The target was a phosphotransferase from Deinococcales.

Target sequence: MSDAFLILGAPAAGKSTVARALTRRFTRGVHIPVDDVRHMVTSGLVDMSFEISDHLLAQLALAHEAAALMARTYTRGGFTVALDDFWFGAQPEADYTRVLGPDLHLVLLRPQRAAALARLAARGTDGDSFRPLLEQAIAFVDDELERHPKTGWHVIDSTRLTVEETVDAILHATGVQPR

Starting minibinder: EETAREFLDRITRRAERLRERYNRLADRGDVSAEVRRLFDELMVIFQGAYYYAERYGGDGDRERAAEAFYERAQRQR

All structures, and all verdicts on whether a mutation strengthened, weakened or preserved binding, were computed rather than measured.

The first variant combined the binder mutations Gln47Arg, Tyr52His and Ala73Asn: a large predicted impairment. Gln47 had rested against the target's Met48 and Phe86, Tyr52 had hydrogen-bonded to its Asp47 and touched its Phe130, and Ala73 had met its Phe50. The variant could not be placed reliably on the target, so there were no new contacts to read, and no single mutation could be blamed. The starting design remained the parent sequence.

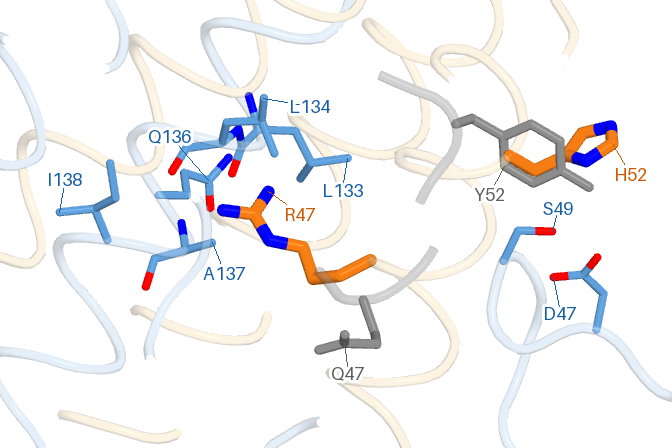
Gln47Arg and Tyr52His laid onto the parent's pose near target Asp47 and Leu133, with old side chains gray, new ones orange and target residues blue. Throughout, dashed lines are the polar contacts of just the one model drawn; a bond that most other predictions lack is treated as absent in the text.

The Arg14Tyr and Ala15Leu variant was compared with the parent sequence, and its predicted binding was far worse. Tyr14 reached target Gln136, where the arginine had had no steady partner, while Leu15 lost alanine's faint contact with target Leu133 and Gln136. The binder shifted, and its Asp40 left target Ile52 and Phe88. The altered first helix may have seated poorly, and both mutations were dropped.

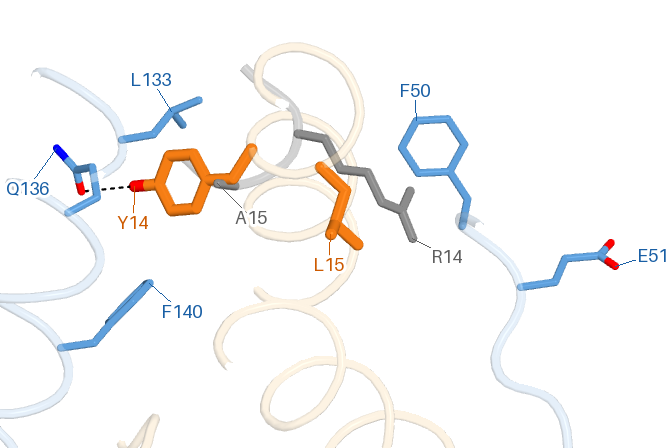
Arg14Tyr and Ala15Leu, with target Phe50, Leu133 and Gln136.

With Leu8Ile, the binder was expected to bind about equally well. Both side chains lay against target Ser129 and Phe130, suggesting that this patch accepted either branching pattern. The binder's Tyr51 gained a hydrogen bond to target His39, but the parent sequence stood.

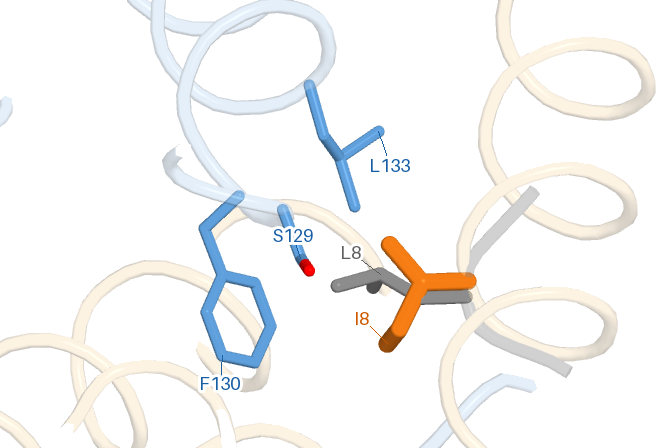
Leu8Ile, with target Ser129, Phe130 and Leu133.

When it came to Asp40Leu and Gln47Arg, both in the second helix, predicted binding improved. Leu40 kept the contact with target Ile52, offering it a hydrocarbon instead of a charge. Arg47 formed salt bridges with target Asp35 and Asp85 and hydrogen-bonded to the backbone of target Phe86, although the target's positive Arg38 lay close. Neutral glutamine could not have made those bridges, but either mutation might have supplied the gain. Both entered the parent sequence.

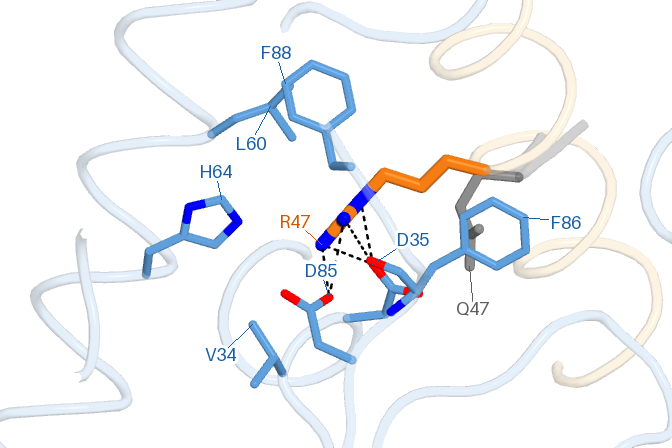
Gln47Arg, with target Asp35, Asp85 and Phe86.

Ala15Leu, Ala26Tyr and Phe39Tyr together: a predicted wash. Leu15 settled against target Leu133, and Tyr26 met target Arg147 as alanine had. Tyr39 preserved the ring's contacts with target Gly89, Phe140 and Glu144, adding a hydrogen bond to that glycine's backbone. Losses elsewhere, including binder Met43 against target Trp87, may have offset the additions. None of these mutations was kept.

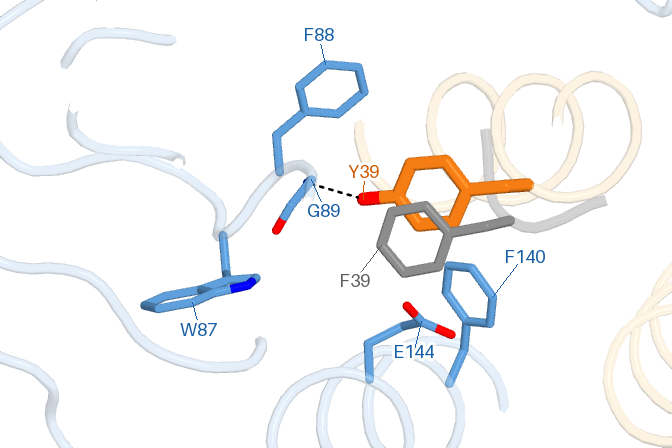
Phe39Tyr, with target Gly89, Phe140 and Glu144.

The variant carrying Glu16Asp, Arg19Gly and Tyr50Glu was judged equivalent to the parent sequence in modelled binding. Asp16 retained a backbone hydrogen bond to target Gln136, while Gly19 gave up arginine's contacts with target Gln136 and Phe140. Glu50 turned a hydrogen bond with target Lys15 into a salt bridge, but left target Phe86 and sat near the negative target Asp35. Gains and costs plausibly cancelled, and the variant was set aside.

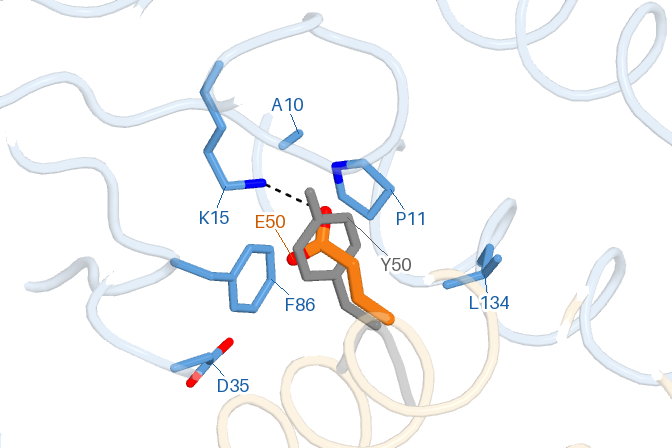
Tyr50Glu, with target Pro11, Lys15, Asp35 and Phe86.

Making Ile45Ala and Arg55Asn was predicted to leave binding much as it was. Ala45 still touched target Phe50 but no longer reached target Leu133, and position 55 only grazed target Asp36 either way. The binder's Ile11, Ala15 and Leu18 picked up contacts on the same hydrophobic patch, perhaps compensating for the smaller side chain. The parent sequence was retained.

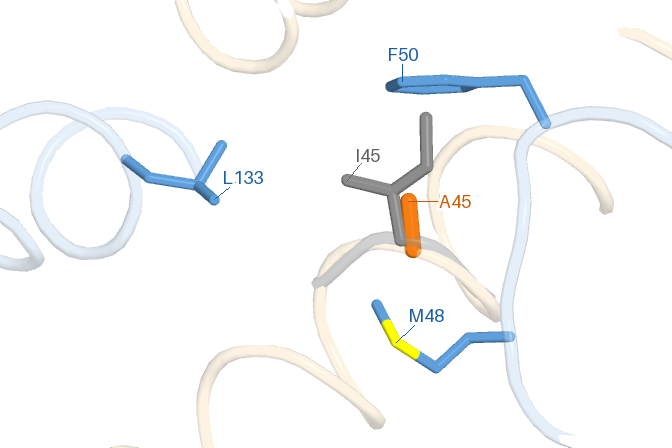
Ile45Ala, with target Met48, Phe50 and Leu133.

As for Thr12Asp, in the first helix, computed binding got worse. Aspartate added a hydrogen bond to target Gln136 and traded threonine's contact with target Pro132 for one with target Leu133. Meanwhile, the binder's Ile45 and Phe46 lost touch with that leucine. Bringing a charge beside it at their expense may have been a poor exchange, and the variant was discarded.

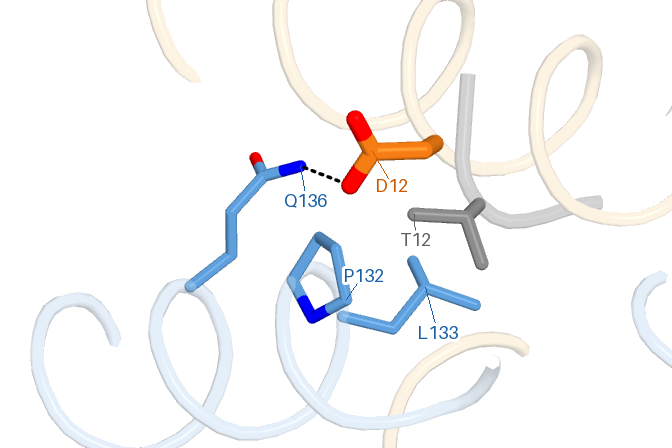
Thr12Asp, with target Pro132, Leu133 and Gln136.

Thr12Asp with Glu41Ala and Gly58Arg: a predicted improvement. Here Asp12 kept the contact with target Pro132 and hydrogen-bonded to both target Gln136 and the backbone of target Leu133. Ala41 nestled against target Phe50 and Ile52, hydrophobic residues that glutamate had only brushed, while loop position 58 had no steady partner before or after. Since Asp12 alone had hurt, its companions evidently mattered, possibly through removal of the charge at position 41. All three joined the parent sequence.

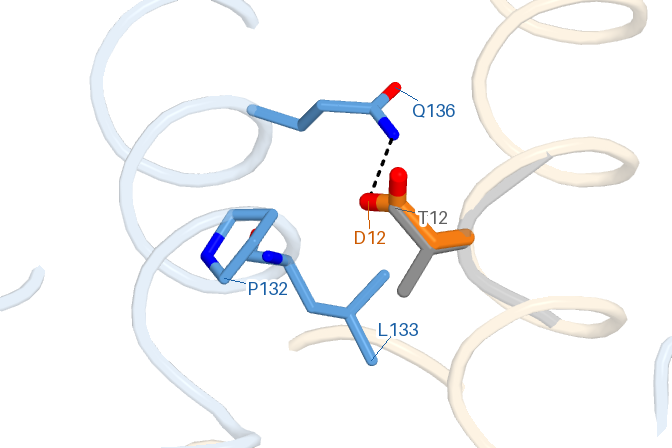
Thr12Asp in the triple variant, with target Pro132, Leu133 and Gln136.

The Arg5Trp variant was weighed against the new parent sequence, and its predicted binding was about the same. Arginine had skimmed target Gly127 and Ser129, whereas tryptophan leaned on the serine. A small polar loop residue probably offered the large ring little surface to bury, and Arg5 stayed.

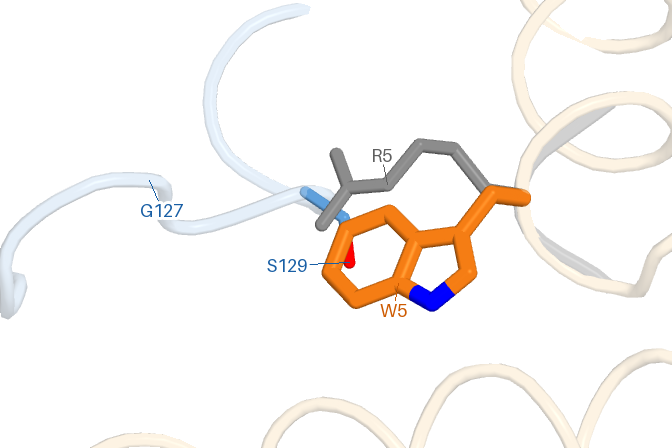
Arg5Trp, with target Gly127 and Ser129.

Given Phe39Tyr and Ile45Gln, the binder was expected to bind far worse. Phe39 had lain against target Phe88, Gly89, Phe140 and Glu144, and Ile45 against target Met48, Ser49 and Phe50. No trustworthy arrangement emerged for the variant, which was rejected. Because Tyr39 and Ala45 had each been tolerated in other combinations, suspicion fell on polar glutamine in a largely hydrophobic spot, though it was never tested alone.

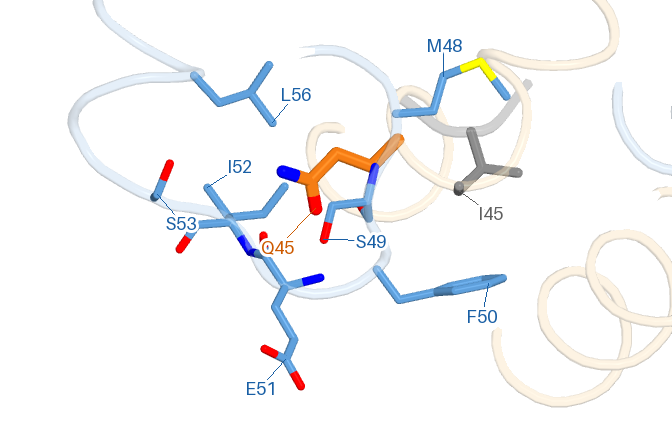
Ile45Gln laid onto the parent's pose, with target Met48, Ser49 and Phe50.

In the case of Tyr22Asp, predicted binding fell sharply. Tyrosine had covered target Phe140 and hydrogen-bonded to target Glu144. The variant's placement was too uncertain to show new contacts, but aspartate would presumably have lost the ring packing and set one negative charge near another. The parent sequence kept Tyr22.

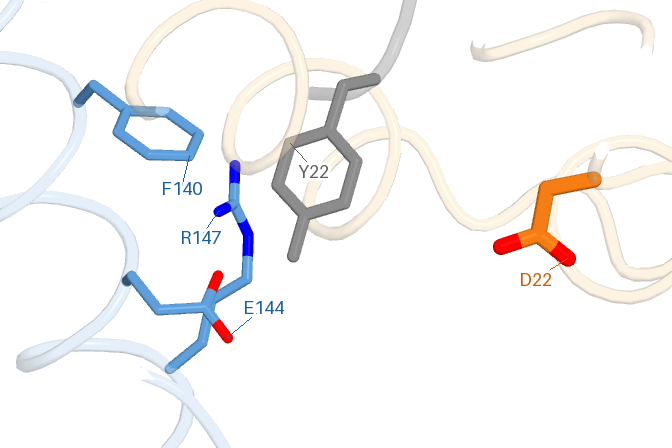
Tyr22Asp laid onto the parent's pose, with target Phe140, Glu144 and Arg147.

Phe39Thr on its own: a predicted impairment. Threonine scarcely reached target Gly89 and Phe140 and lost the ring's contacts with target Phe88 and Glu144. The binder's Ala15, Leu18 and Ala41 also came away from target Phe50. The site seemed to need more bulk than threonine supplied, and Phe39 remained.

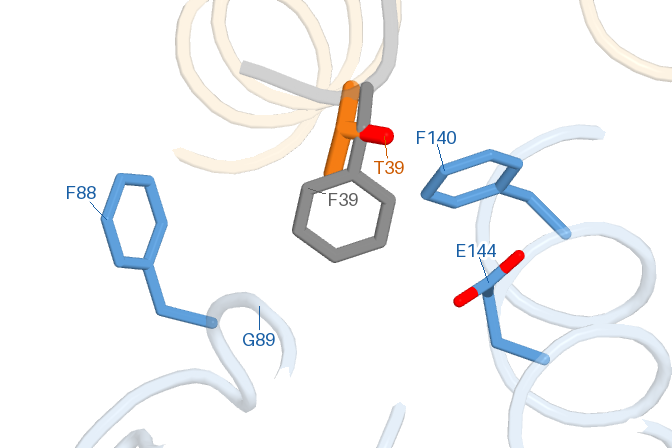
Phe39Thr, with target Phe88, Gly89, Phe140 and Glu144.

Set against the parent sequence, the Arg37Lys and Met43Leu variant came out level in computed binding. Position 37 stayed at the fringe of target Ile52. Leu43 kept methionine's contacts with target Trp87 and Phe88 and exchanged target Phe86 for Phe140. This aromatic cluster apparently accepted either hydrophobic side chain, and neither mutation was adopted.

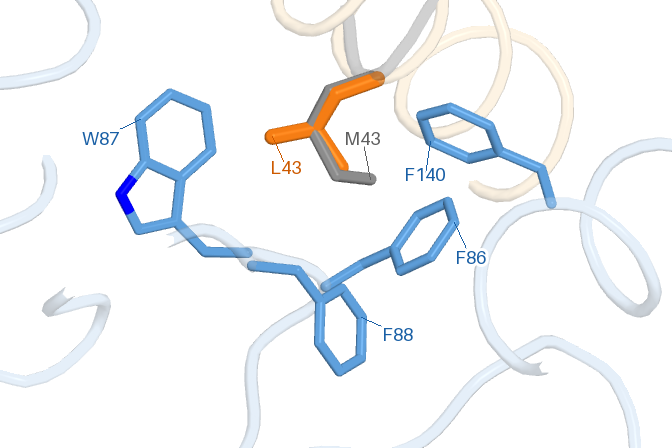
Met43Leu, with target Phe86, Trp87, Phe88 and Phe140.

With Glu54Leu and Phe69Leu in place, binding was predicted to be far weaker. Leu54 could not sustain glutamate's salt bridge to target Arg123, and Leu69, in the third helix, kept target Phe130 but lost target Met48. The binder's Ala15 and Leu18 also left target Phe50. That bridge had vanished in the Tyr50Glu-containing variant without a net penalty, so its loss might not have been the whole explanation. The pair was dropped.

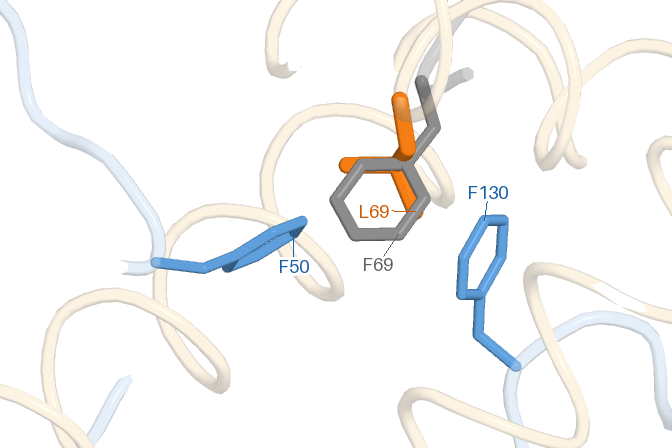
Phe69Leu, with the parent laid onto the new pose beside target Phe50 and Phe130.

When it came to Ala15Ser, Glu16Pro and Leu18Arg, all in the first helix, modelled binding got far worse. Ala15 and Leu18 had rested on target Phe50, and Glu16 had made a backbone hydrogen bond to target Gln136. The variant found no dependable position on the target. Proline lacks a backbone amide hydrogen and may have disrupted both that bond and the helix, while serine and arginine would have made a hydrophobic contact more polar. Their effects could not be separated, and the parent sequence stood.

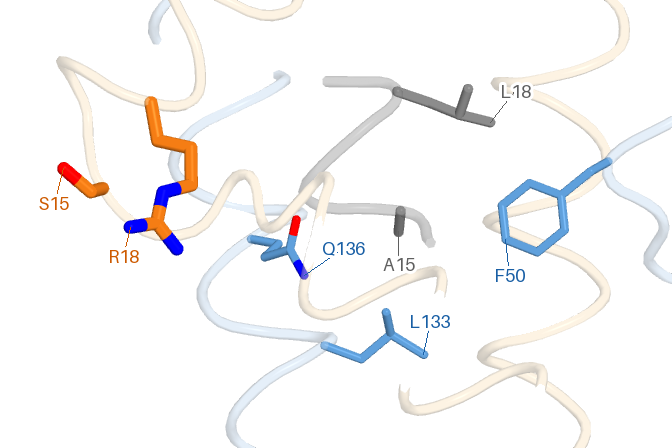
Leu18Arg and Ala15Ser laid onto the parent's pose, with target Phe50, Leu133 and Gln136.

Phe69Trp by itself: a predicted improvement. Tryptophan stayed on target Phe130 and gave up target Met48. Elsewhere, the binder's Tyr50 regained its hydrogen bond to target Lys15, and its Tyr52 and Ala53 met target Asp47 and Leu134, respectively, although its Asp12 and Ala41 lost contacts. The larger ring may have seated the second helix more favorably, but the contacts did not clearly explain the gain. Trp69 was carried forward.

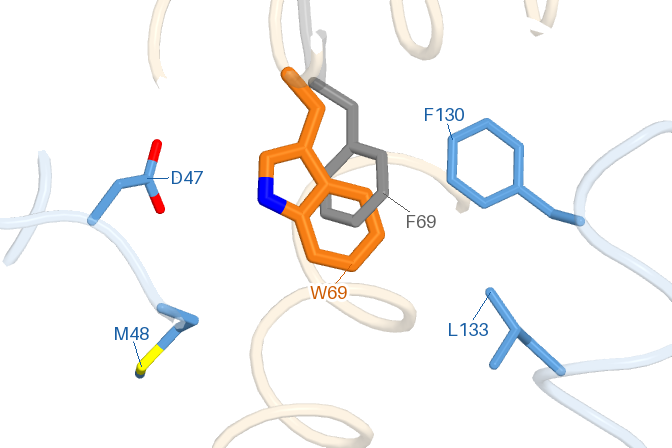
Phe69Trp, with target Asp47, Met48, Phe130 and Leu133.

The best design overall thus carried Thr12Asp, Asp40Leu, Glu41Ala, Gln47Arg, Gly58Arg and Phe69Trp. It was predicted to bind far better than the starting design, through a confidently modelled interface.

Final sequence: EETAREFLDRIDRRAERLRERYNRLADRGDVSAEVRRLFLALMVIFRGAYYYAERYGRDGDRERAAEAWYERAQRQR

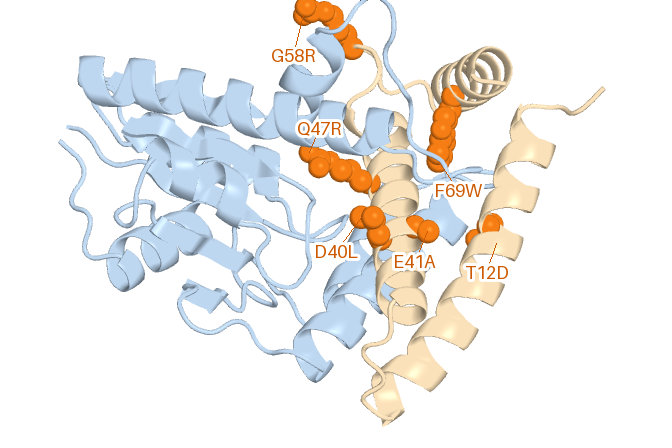
The whole final complex, with the target pale blue, the binder pale orange and side chains that differ from the start as orange spheres.

The predictions favored a hydrophobic face matched to the target's aromatic residues. The binder's Tyr22 and Phe39, both against target Phe140, had the clearest support, since replacing either with a small polar residue hurt. Binder position 43 accepted methionine or leucine, position 8 accepted leucine or isoleucine, and position 69 did best with tryptophan against target Phe130. Nonpolar residues at binder positions 40 and 41, near target Ile52, were favored too, though only tested in combinations.

Among polar contacts, the predictions favored a binder with Arg47 facing target Asp35 and Asp85, and Glu54 facing target Arg123, although neither effect was isolated. The binder's Asp12 was acceptable only alongside other mutations. The things to avoid were shrinking the rings at binder positions 22 and 39 and, less certainly, putting proline in the first helix or polar side chains at positions 15, 18 and 45, which faced target Phe50. Extra hydrogen bonds were no reliable guide to improvement, especially when hydrophobic packing was lost along the way.